The binder covers an exposed β-strand of the target and the adjoining surface, which includes a short helix and loop near the C terminus. This patch mixes hydrophobic side chains, arginines and accessible backbone. The target is a DUF4258 domain-containing protein from a Chloroflexota bacterium, and the binder is a nanobody, numbered sequentially along its chain rather than by an antibody convention. All structures and outcomes here come from computed predictions of the interface, and no affinity has been measured.

Target sequence: MELDYSDHALFRMRRRLISAESVEAVVDAPGLRVPDRNDPTIERFFGRYSLDDDRVLRVAVNTTASPWRIVTVFFDHRMRGRL

Starting binder: EVQLVESGGGLVQPGGSLRLSCAASGRTFDDYVMAWFRQAPGQEREFVAGIISVLDITLYADSVRGRFTNSRDNSKNTLYLQMNSLRAEDTAVYYCAALRLGGGRSVLVPGSYNYWGQGTLVTVSS

This is the structural model for those sequences.
């Protein structure tokens, strides 16, 4: 899957040591997809960071862009262990 | 297992209000996305409103935003849909539904939901 990354998303990924592989895995097979409340072009993808890690990535994706654009990424502590 | 029972439907004139209730039994709401869907005759079931308690998120379809309010009462394990400024196009059977977290699903898609109520009819007509 080809994804476009915003500069903001790349900055967060570097600071939090989040790999592009993990982001792609969450976008490809999320545990939950939730539309953004304020921006209809954005959908939030939630998924486990890895099989051995119960932390959950929250990935904001512009699904109206081609390719889809990763807007931001971070760990959502409230979802830990729930997916 | 979760059992869901809707109530509060009825006949109302355009511009009127109704409050739907969904009584839930079984597990707590914290493990689920709780949502309202509706189905008009000859149409597919469509998302109306949802609550994701763990994320403190409430979602609305564009067609109902500003007119409907989705809420819950944890002490009664009950989900409410307050419907104001009703229009003829709001006529439908309204369903309460629950989606278990971790199912790999979109909250907007009916097929994602594990448990459904029997539905309550809302008719908006002069």
């Amino acid at each position: 899957m080809e994804l476009d990354y915003s500069d903001h998303a790349l900055f967060r990924m570097r600071r939090r040591l989040i790999s592009a592989e993990s982001v792609e895995a969450v976008v490809d097979a999320p545990g939950l997809r939730v539309p953004d409340r304020n921006d209809p072009t954005i959908e939030r993808f939630f998924g486990r960071y890895s099989l051995d890690d119960d932390r959950v990535l929250r990935v904001a994706v512009n699904t109206t862009a081609s390719p889809w654009r990763i807007v931001t990424v971070f760990f959502d502590h409230r979802m830990r262990g729930r997916l | 297992e979760v059992q869901l029972v809707e109530s509060g439907g009825g006949l109302v004139q355009p511009g009127g209000s109704l409050r739907l209730s969904c009584a839930a039994s079984g597990r707590t709401f914290d493990d689920y996305v709780m949502a309202w869907f509706r189905q008009a005759p000859g149409q597919e079931r469509e998302f109306v409103a949802g609550i994701i308690s763990v994320l403190d998120i409430t979602l609305y379809a564009d067609s109902v935003r500003g007119r409907f309010t989705n809420s819950r009462d944890n002490s009664k394990n009950t989900l409410y849909l307050q419907m104001n400024s009703l229009r003829a196009e709001d006529t439908a059977v309204y369903y309460c539904a629950a989606l278990r977290l971790g199912g790999g699903r979109s909250v907007l898609v009916p097929g994602s939901y594990n448990y459904w109520g029997q539905g309550t009819l809302v008719t908006v007509s002069s």

In the starting model, the binder's CDR3 runs along the strand, with Gly104, Arg105 and Val107 making backbone hydrogen bonds to target Gly31 and Arg33. CDR2 rests hydrophobic side chains on target Val34, Pro35, Phe46 and Met79, while CDR1 reaches target Arg82. Each trial modifies the parent, meaning the best design so far.

With Gly104Asp and Ser106Arg in place in CDR3, the binder is predicted to match the parent, which is retained. Asp104 loses the glycine's backbone bond to target Gly31 and only grazes Pro30. Arg106 lies against target Arg33, bringing like charges together, and binder Arg105 gains contact with target Leu32. The added packing may offset the lost bond and the repulsion.

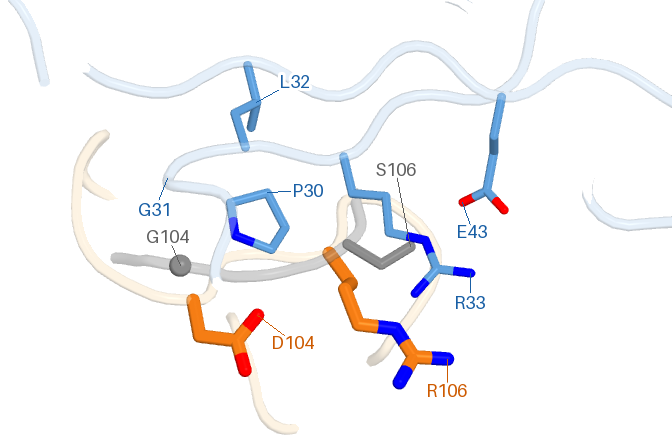
Gly104Asp and Ser106Arg near target Pro30 to Arg33 and Glu43, with old side chains gray, new ones orange and target residues blue. Dashes in these pictures mark polar contacts in a single prediction; the text counts only contacts that most of the models share.

Upon Asp56Glu in CDR2, the complex is expected to form about as readily as before, and the parent stays. The aspartate brushes target Arg78, and the longer glutamate brushes Arg37 instead. Neither forms a salt bridge, which suggests that this position is peripheral.

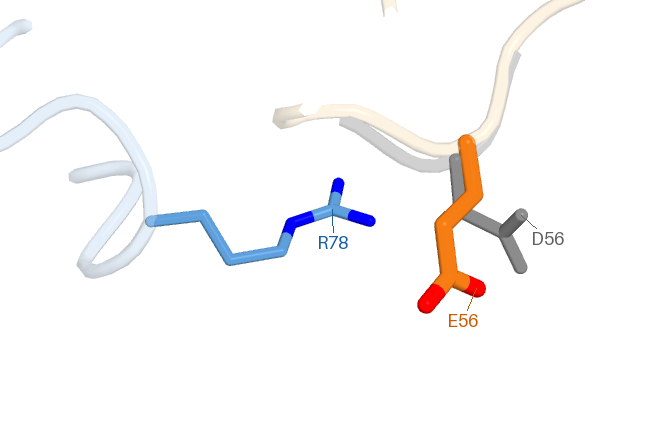
Asp56Glu with target Arg78.

Ser106Glu is evaluated next, and the prediction for binding is favorable. The serine makes only glancing contact with target Arg33 and Glu43, whereas the glutamate lies along Arg33 and forms a salt bridge with it. That pairing plausibly explains the gain in this background, although the first trial shows that an acid here is not required. Glu106 is carried forward.

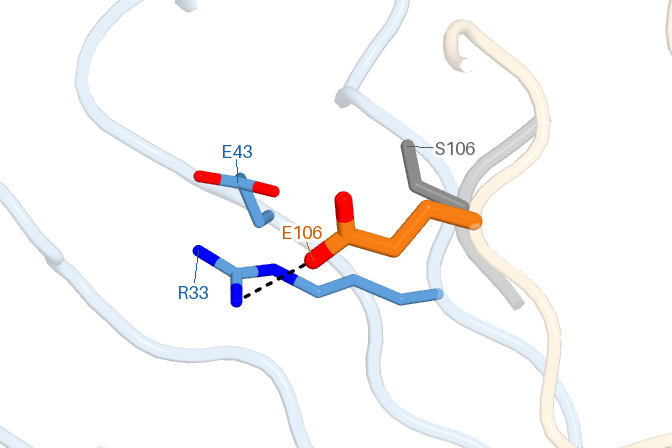
Ser106Glu with target Arg33 and Glu43.

For the Ile52Thr variant, the predicted affinity declines sharply. In the parent, this CDR2 isoleucine sits against target Val34, but the variant cannot be placed on the target with confidence. Threonine keeps the β-branch while being smaller and more polar, so it probably covers the valine poorly. Ile52 is kept.

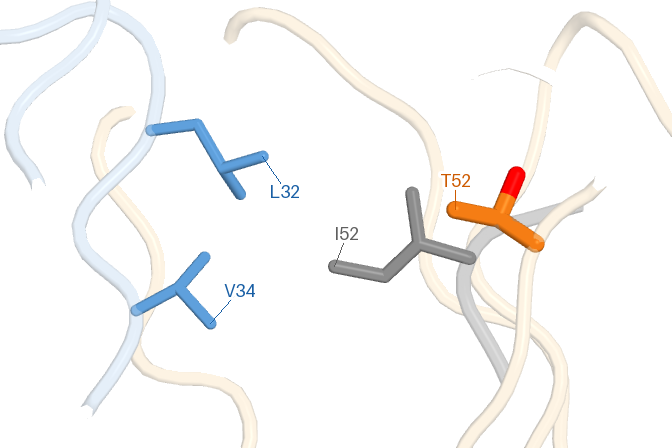
Ile52Thr with target Leu32 and Val34.

Val54Trp and Leu55Phe together in CDR2 send predicted binding far below that of the parent. Val54 normally rests against target Arg78 and Arg82, while Leu55 contacts Phe46 and Met79 and hydrogen-bonds to Arg78 through the backbone. No reliable pose emerges for the variant. The aromatic rings may crowd the target's helix, but their separate effects are unknown, and neither is kept.

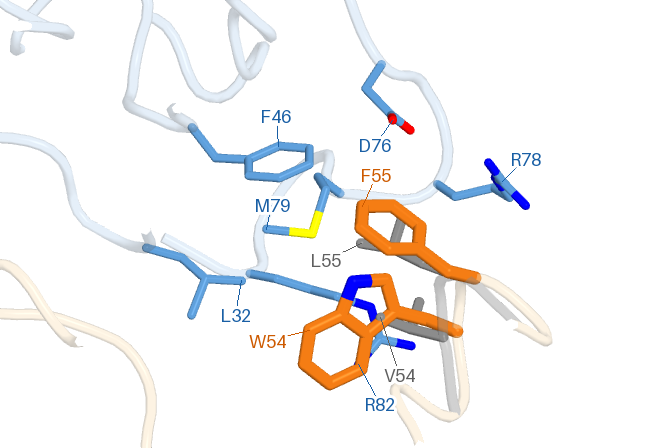
Val54Trp and Leu55Phe with target Leu32, Phe46, Asp76, Arg78, Met79 and Arg82.

The Arg105Gly variant, altered in CDR3, has a much higher predicted affinity than the parent. Position 105 bonds to target Gly31 and Arg33 through its backbone, and glycine preserves this pairing. Binder Gly102 also gains a backbone bond to target Arg82. Glycine may let the loop settle more comfortably, and it removes a positive charge near an arginine-rich surface. Gly105 joins Glu106 in the parent.

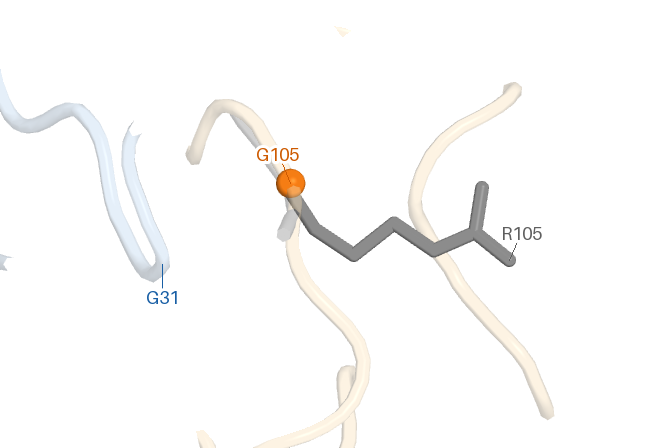
Arg105Gly with target Gly31.

With Asp31Arg in CDR1 and Ile57Val in CDR2, the modelled binder appears to perform like the parent, which stands. The salt bridge from binder Asp31 to target Arg82 disappears, as do the faint contacts of Ile57 with target Arg37 and Arg44. Binder Val54 gains contact with target Met79, Gly104 replaces Gly105 in bonding to target Gly31, and Gly102 loses its bond to Arg82. The salt bridge therefore seems dispensable.

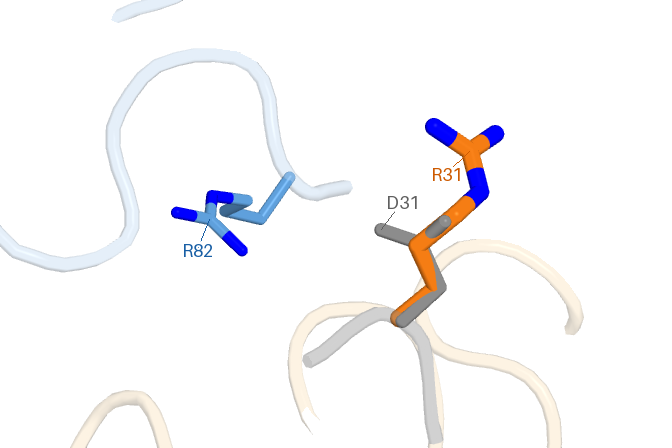
Asp31Arg with target Arg82.

Upon Leu99Arg in CDR3, the complex is predicted to form less readily. The leucine only skims target Leu32, whereas the arginine hydrogen-bonds to the backbone of target Gly31, as binder Gly104 now does too. However, binder Glu106 comes close to the like-charged target Glu43, Leu55 and Leu59 lose packing against target Arg78 and Pro35, and Gly102 loses its bond to Arg82. These costs apparently outweigh the new bonds in this parent, which is retained.

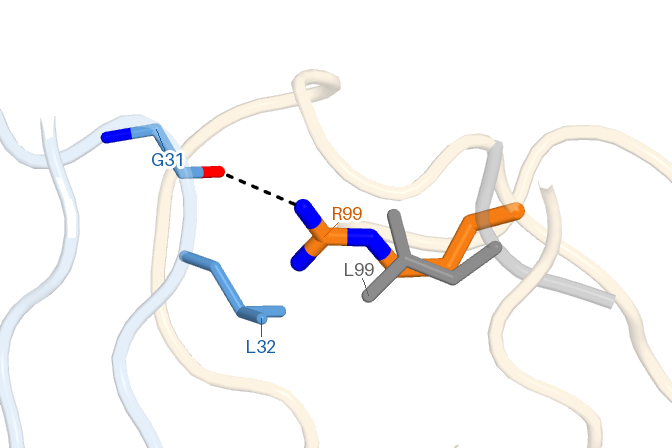
Leu99Arg with target Gly31 and Leu32.

Leu108Ile is assessed in CDR3, and the computed effect on binding is neutral. Either side chain rests on target Pro35, so this contact seems to accept aliphatic groups of similar size regardless of branching. Leu108 stays.

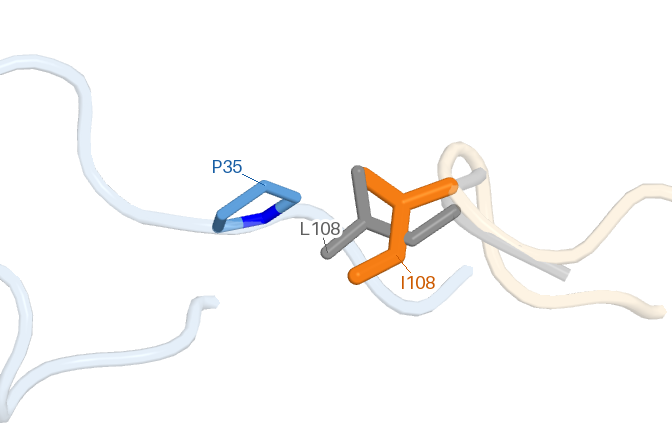
Leu108Ile with target Pro35.

For the variant combining Leu99Lys and Glu106Asp, the predicted affinity falls. Lys99 only grazes target Gly31 and Leu32. Asp106 keeps the salt bridge to target Arg33 but sits near Glu43. Although binder Gly104 gains a bond to target Gly31, Asp30 loses its backbone bond to target Arg82, and Val54 and Leu55 lose packing against Arg78. Repulsion between the acids may contribute, but the changes cannot be separated, and both are dropped.

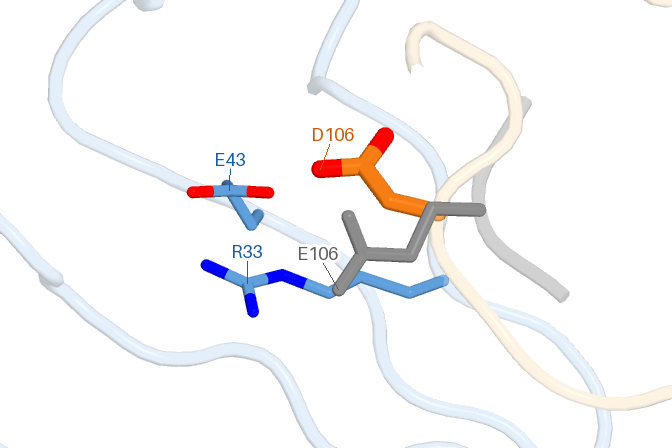
Glu106Asp with target Arg33 and Glu43.

Leu99Arg together with Glu106Ser raises predicted binding above that of the parent. Arg99 again bonds to the backbone of target Gly31, while Ser106 gives up the salt bridge but stays against target Arg33. Binder Gly104 bonds to target Gly31 and Gly105 switches from Gly31 to Pro30, although Leu55 loses packing on target Arg78 and Gly102 loses its bond to Arg82. Since Leu99Arg alone is unfavorable, the acid at 106 appears to become a liability once Arg99 is present, perhaps through its approach to target Glu43. The parent now carries Arg99, Gly105 and the original Ser106.

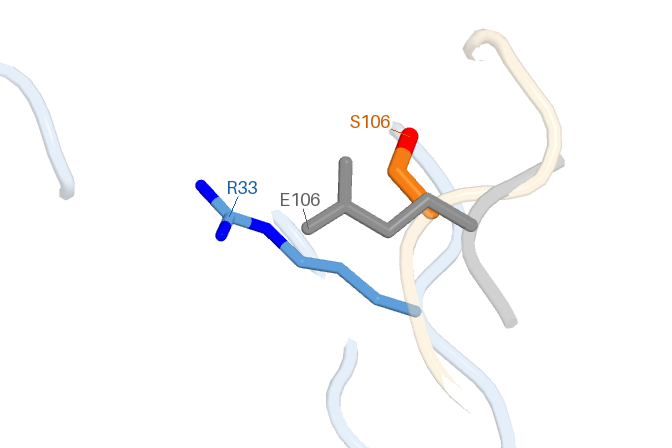
Glu106Ser with target Arg33.

The Leu55Tyr variant has a lower predicted affinity than the parent. Tyrosine keeps the leucine's contacts with target Phe46 and Met79, lies against Asp76 and Arg78, and exchanges the backbone bond to Arg78 for a hydrogen bond to Asp76. Binder Ile57 also gains contact with target Arg37. The broader contact does not explain the decline, though the compact leucine may simply fit beside the helix better. Leu55 is kept.

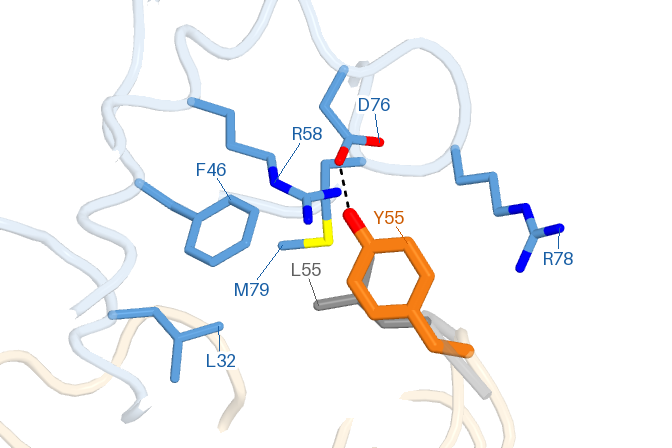
Leu55Tyr with target Leu32, Phe46, Arg58, Asp76, Arg78 and Met79.

With Gly102Tyr in CDR3, the binder is expected to underperform the parent by a wide margin. The glycine makes slight contact with target Gly31 and Leu83, whereas the ring presses against these and against Leu32, Met79 and Arg82. Meanwhile, binder Leu55 loses its backbone bond to target Arg78, and Leu59 leaves Pro35. The ring may wedge between strand and helix at the expense of CDR2, and the change is discarded.

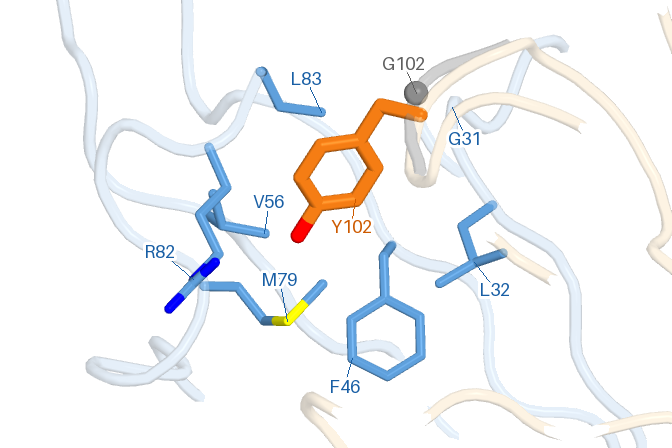
Gly102Tyr with target Gly31, Leu32, Phe46, Val56, Met79, Arg82 and Leu83.

Upon Asp30Glu in CDR1 and Leu55Pro in CDR2, the complex is predicted to form far less readily, and the binder adopts a different pose. Position 30, formerly just touching target Arg82, now makes a backbone bond to Arg14. Pro55 lies against target Arg14 and Leu17, having left Phe46, Arg78 and Met79. Proline lacks leucine's reach and constrains the backbone, making it the likelier cause, though it is not tested alone. The parent is unchanged.

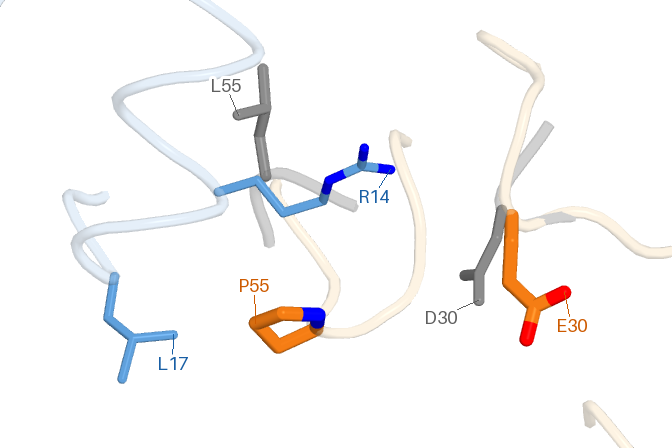
Leu55Pro and Asp30Glu with target Arg14 and Leu17, the old binder laid onto the new pose.

Asp31Asn and Arg99Leu are evaluated together, and the predicted effect is unfavorable. Binder position 31 remains only marginally in touch with target Arg82. Leu99 contacts target Leu32 but cannot make the arginine's bond to Gly31. Binder Val107 gains contact with target Pro35, but Leu59 leaves Val34, Leu101 leaves Arg82, and Gly105 loses its bond to Pro30. This is consistent with Arg99 helping to position CDR3, although Asn31 may also contribute. Neither change is kept.

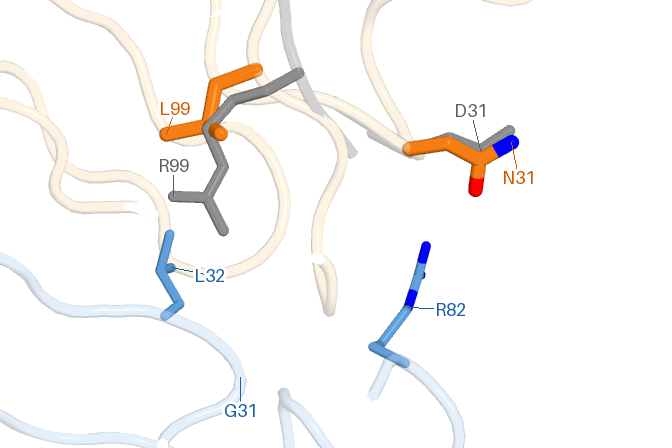
Arg99Leu and Asp31Asn with target Gly31, Leu32 and Arg82.

For the Gly103Ser variant, the computed affinity holds steady. Glycine and serine alike only skim target Gly31, so this CDR3 position seems to have room for a small side chain without profiting from it. Gly103 remains.

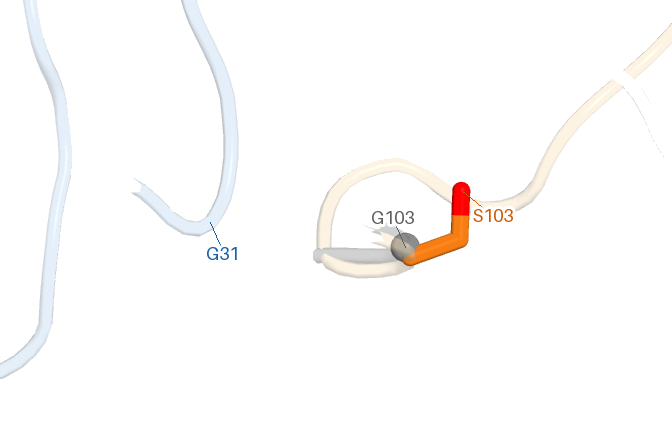
Gly103Ser with target Gly31.

Asp30Trp in CDR1 with Val107Asp in CDR3 brings predicted binding far below that of the parent, and no dependable pose is found. In the parent, Asp30 hardly reaches target Arg82, whereas Val107 pairs with the backbone of target Arg33 and covers Val34. A charge at this hydrophobic contact is the more probable problem, but the bulky tryptophan cannot be excluded. Both changes are rejected.

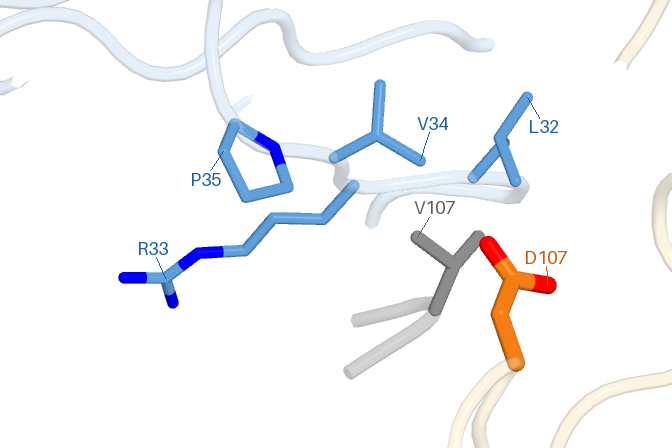
Val107Asp with target Leu32, Arg33, Val34 and Pro35.

The best design overall comes from the eleventh trial and differs from the start by Leu99Arg and Arg105Gly. It is predicted to bind far better than the starting nanobody, with a confidently modelled interface.

Final binder: EVQLVESGGGLVQPGGSLRLSCAASGRTFDDYVMAWFRQAPGQEREFVAGIISVLDITLYADSVRGRFTNSRDNSKNTLYLQMNSLRAEDTAVYYCAARRLGGGGSVLVPGSYNYWGQGTLVTVSS

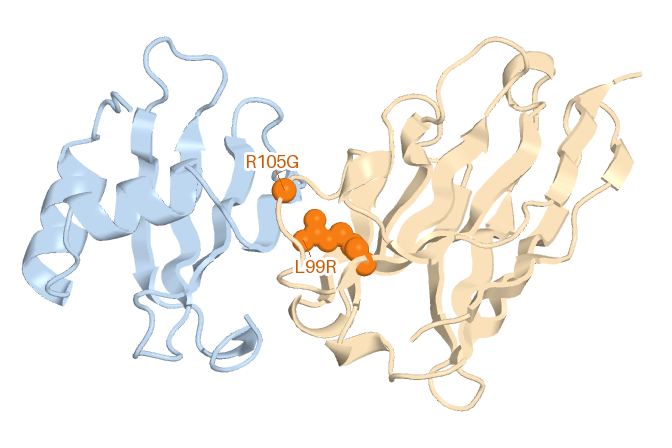
The whole final complex, with the target pale blue, the binder pale orange and side chains that differ from the start as orange spheres.

The predictions favor a binder that pairs with the target's exposed backbone from Pro30 to Arg33, here through Gly104, Gly105 and Val107, supported by the side chain of Arg99. Glycine is strongly preferred to arginine at 105 and to tyrosine at 102. The position facing target Arg33 depends on context: glutamate at 106 is favored in the starting design, but serine is preferred once Arg99 is present.

Around this pairing, the models favor aliphatic side chains of moderate size: Ile52, Leu59 and Val107 over target Val34 and Pro35, leucine or isoleucine at 108 on Pro35, Leu55 against Phe46 and Met79, and Val54 and Leu101 against Arg82. Binder positions 31, 56, 57 and 103 appear more tolerant. The changes to avoid are aromatic bulk beside the target's helix, polar or charged groups over Val34, an acid drawn close to Glu43 and, probably, proline at binder position 55.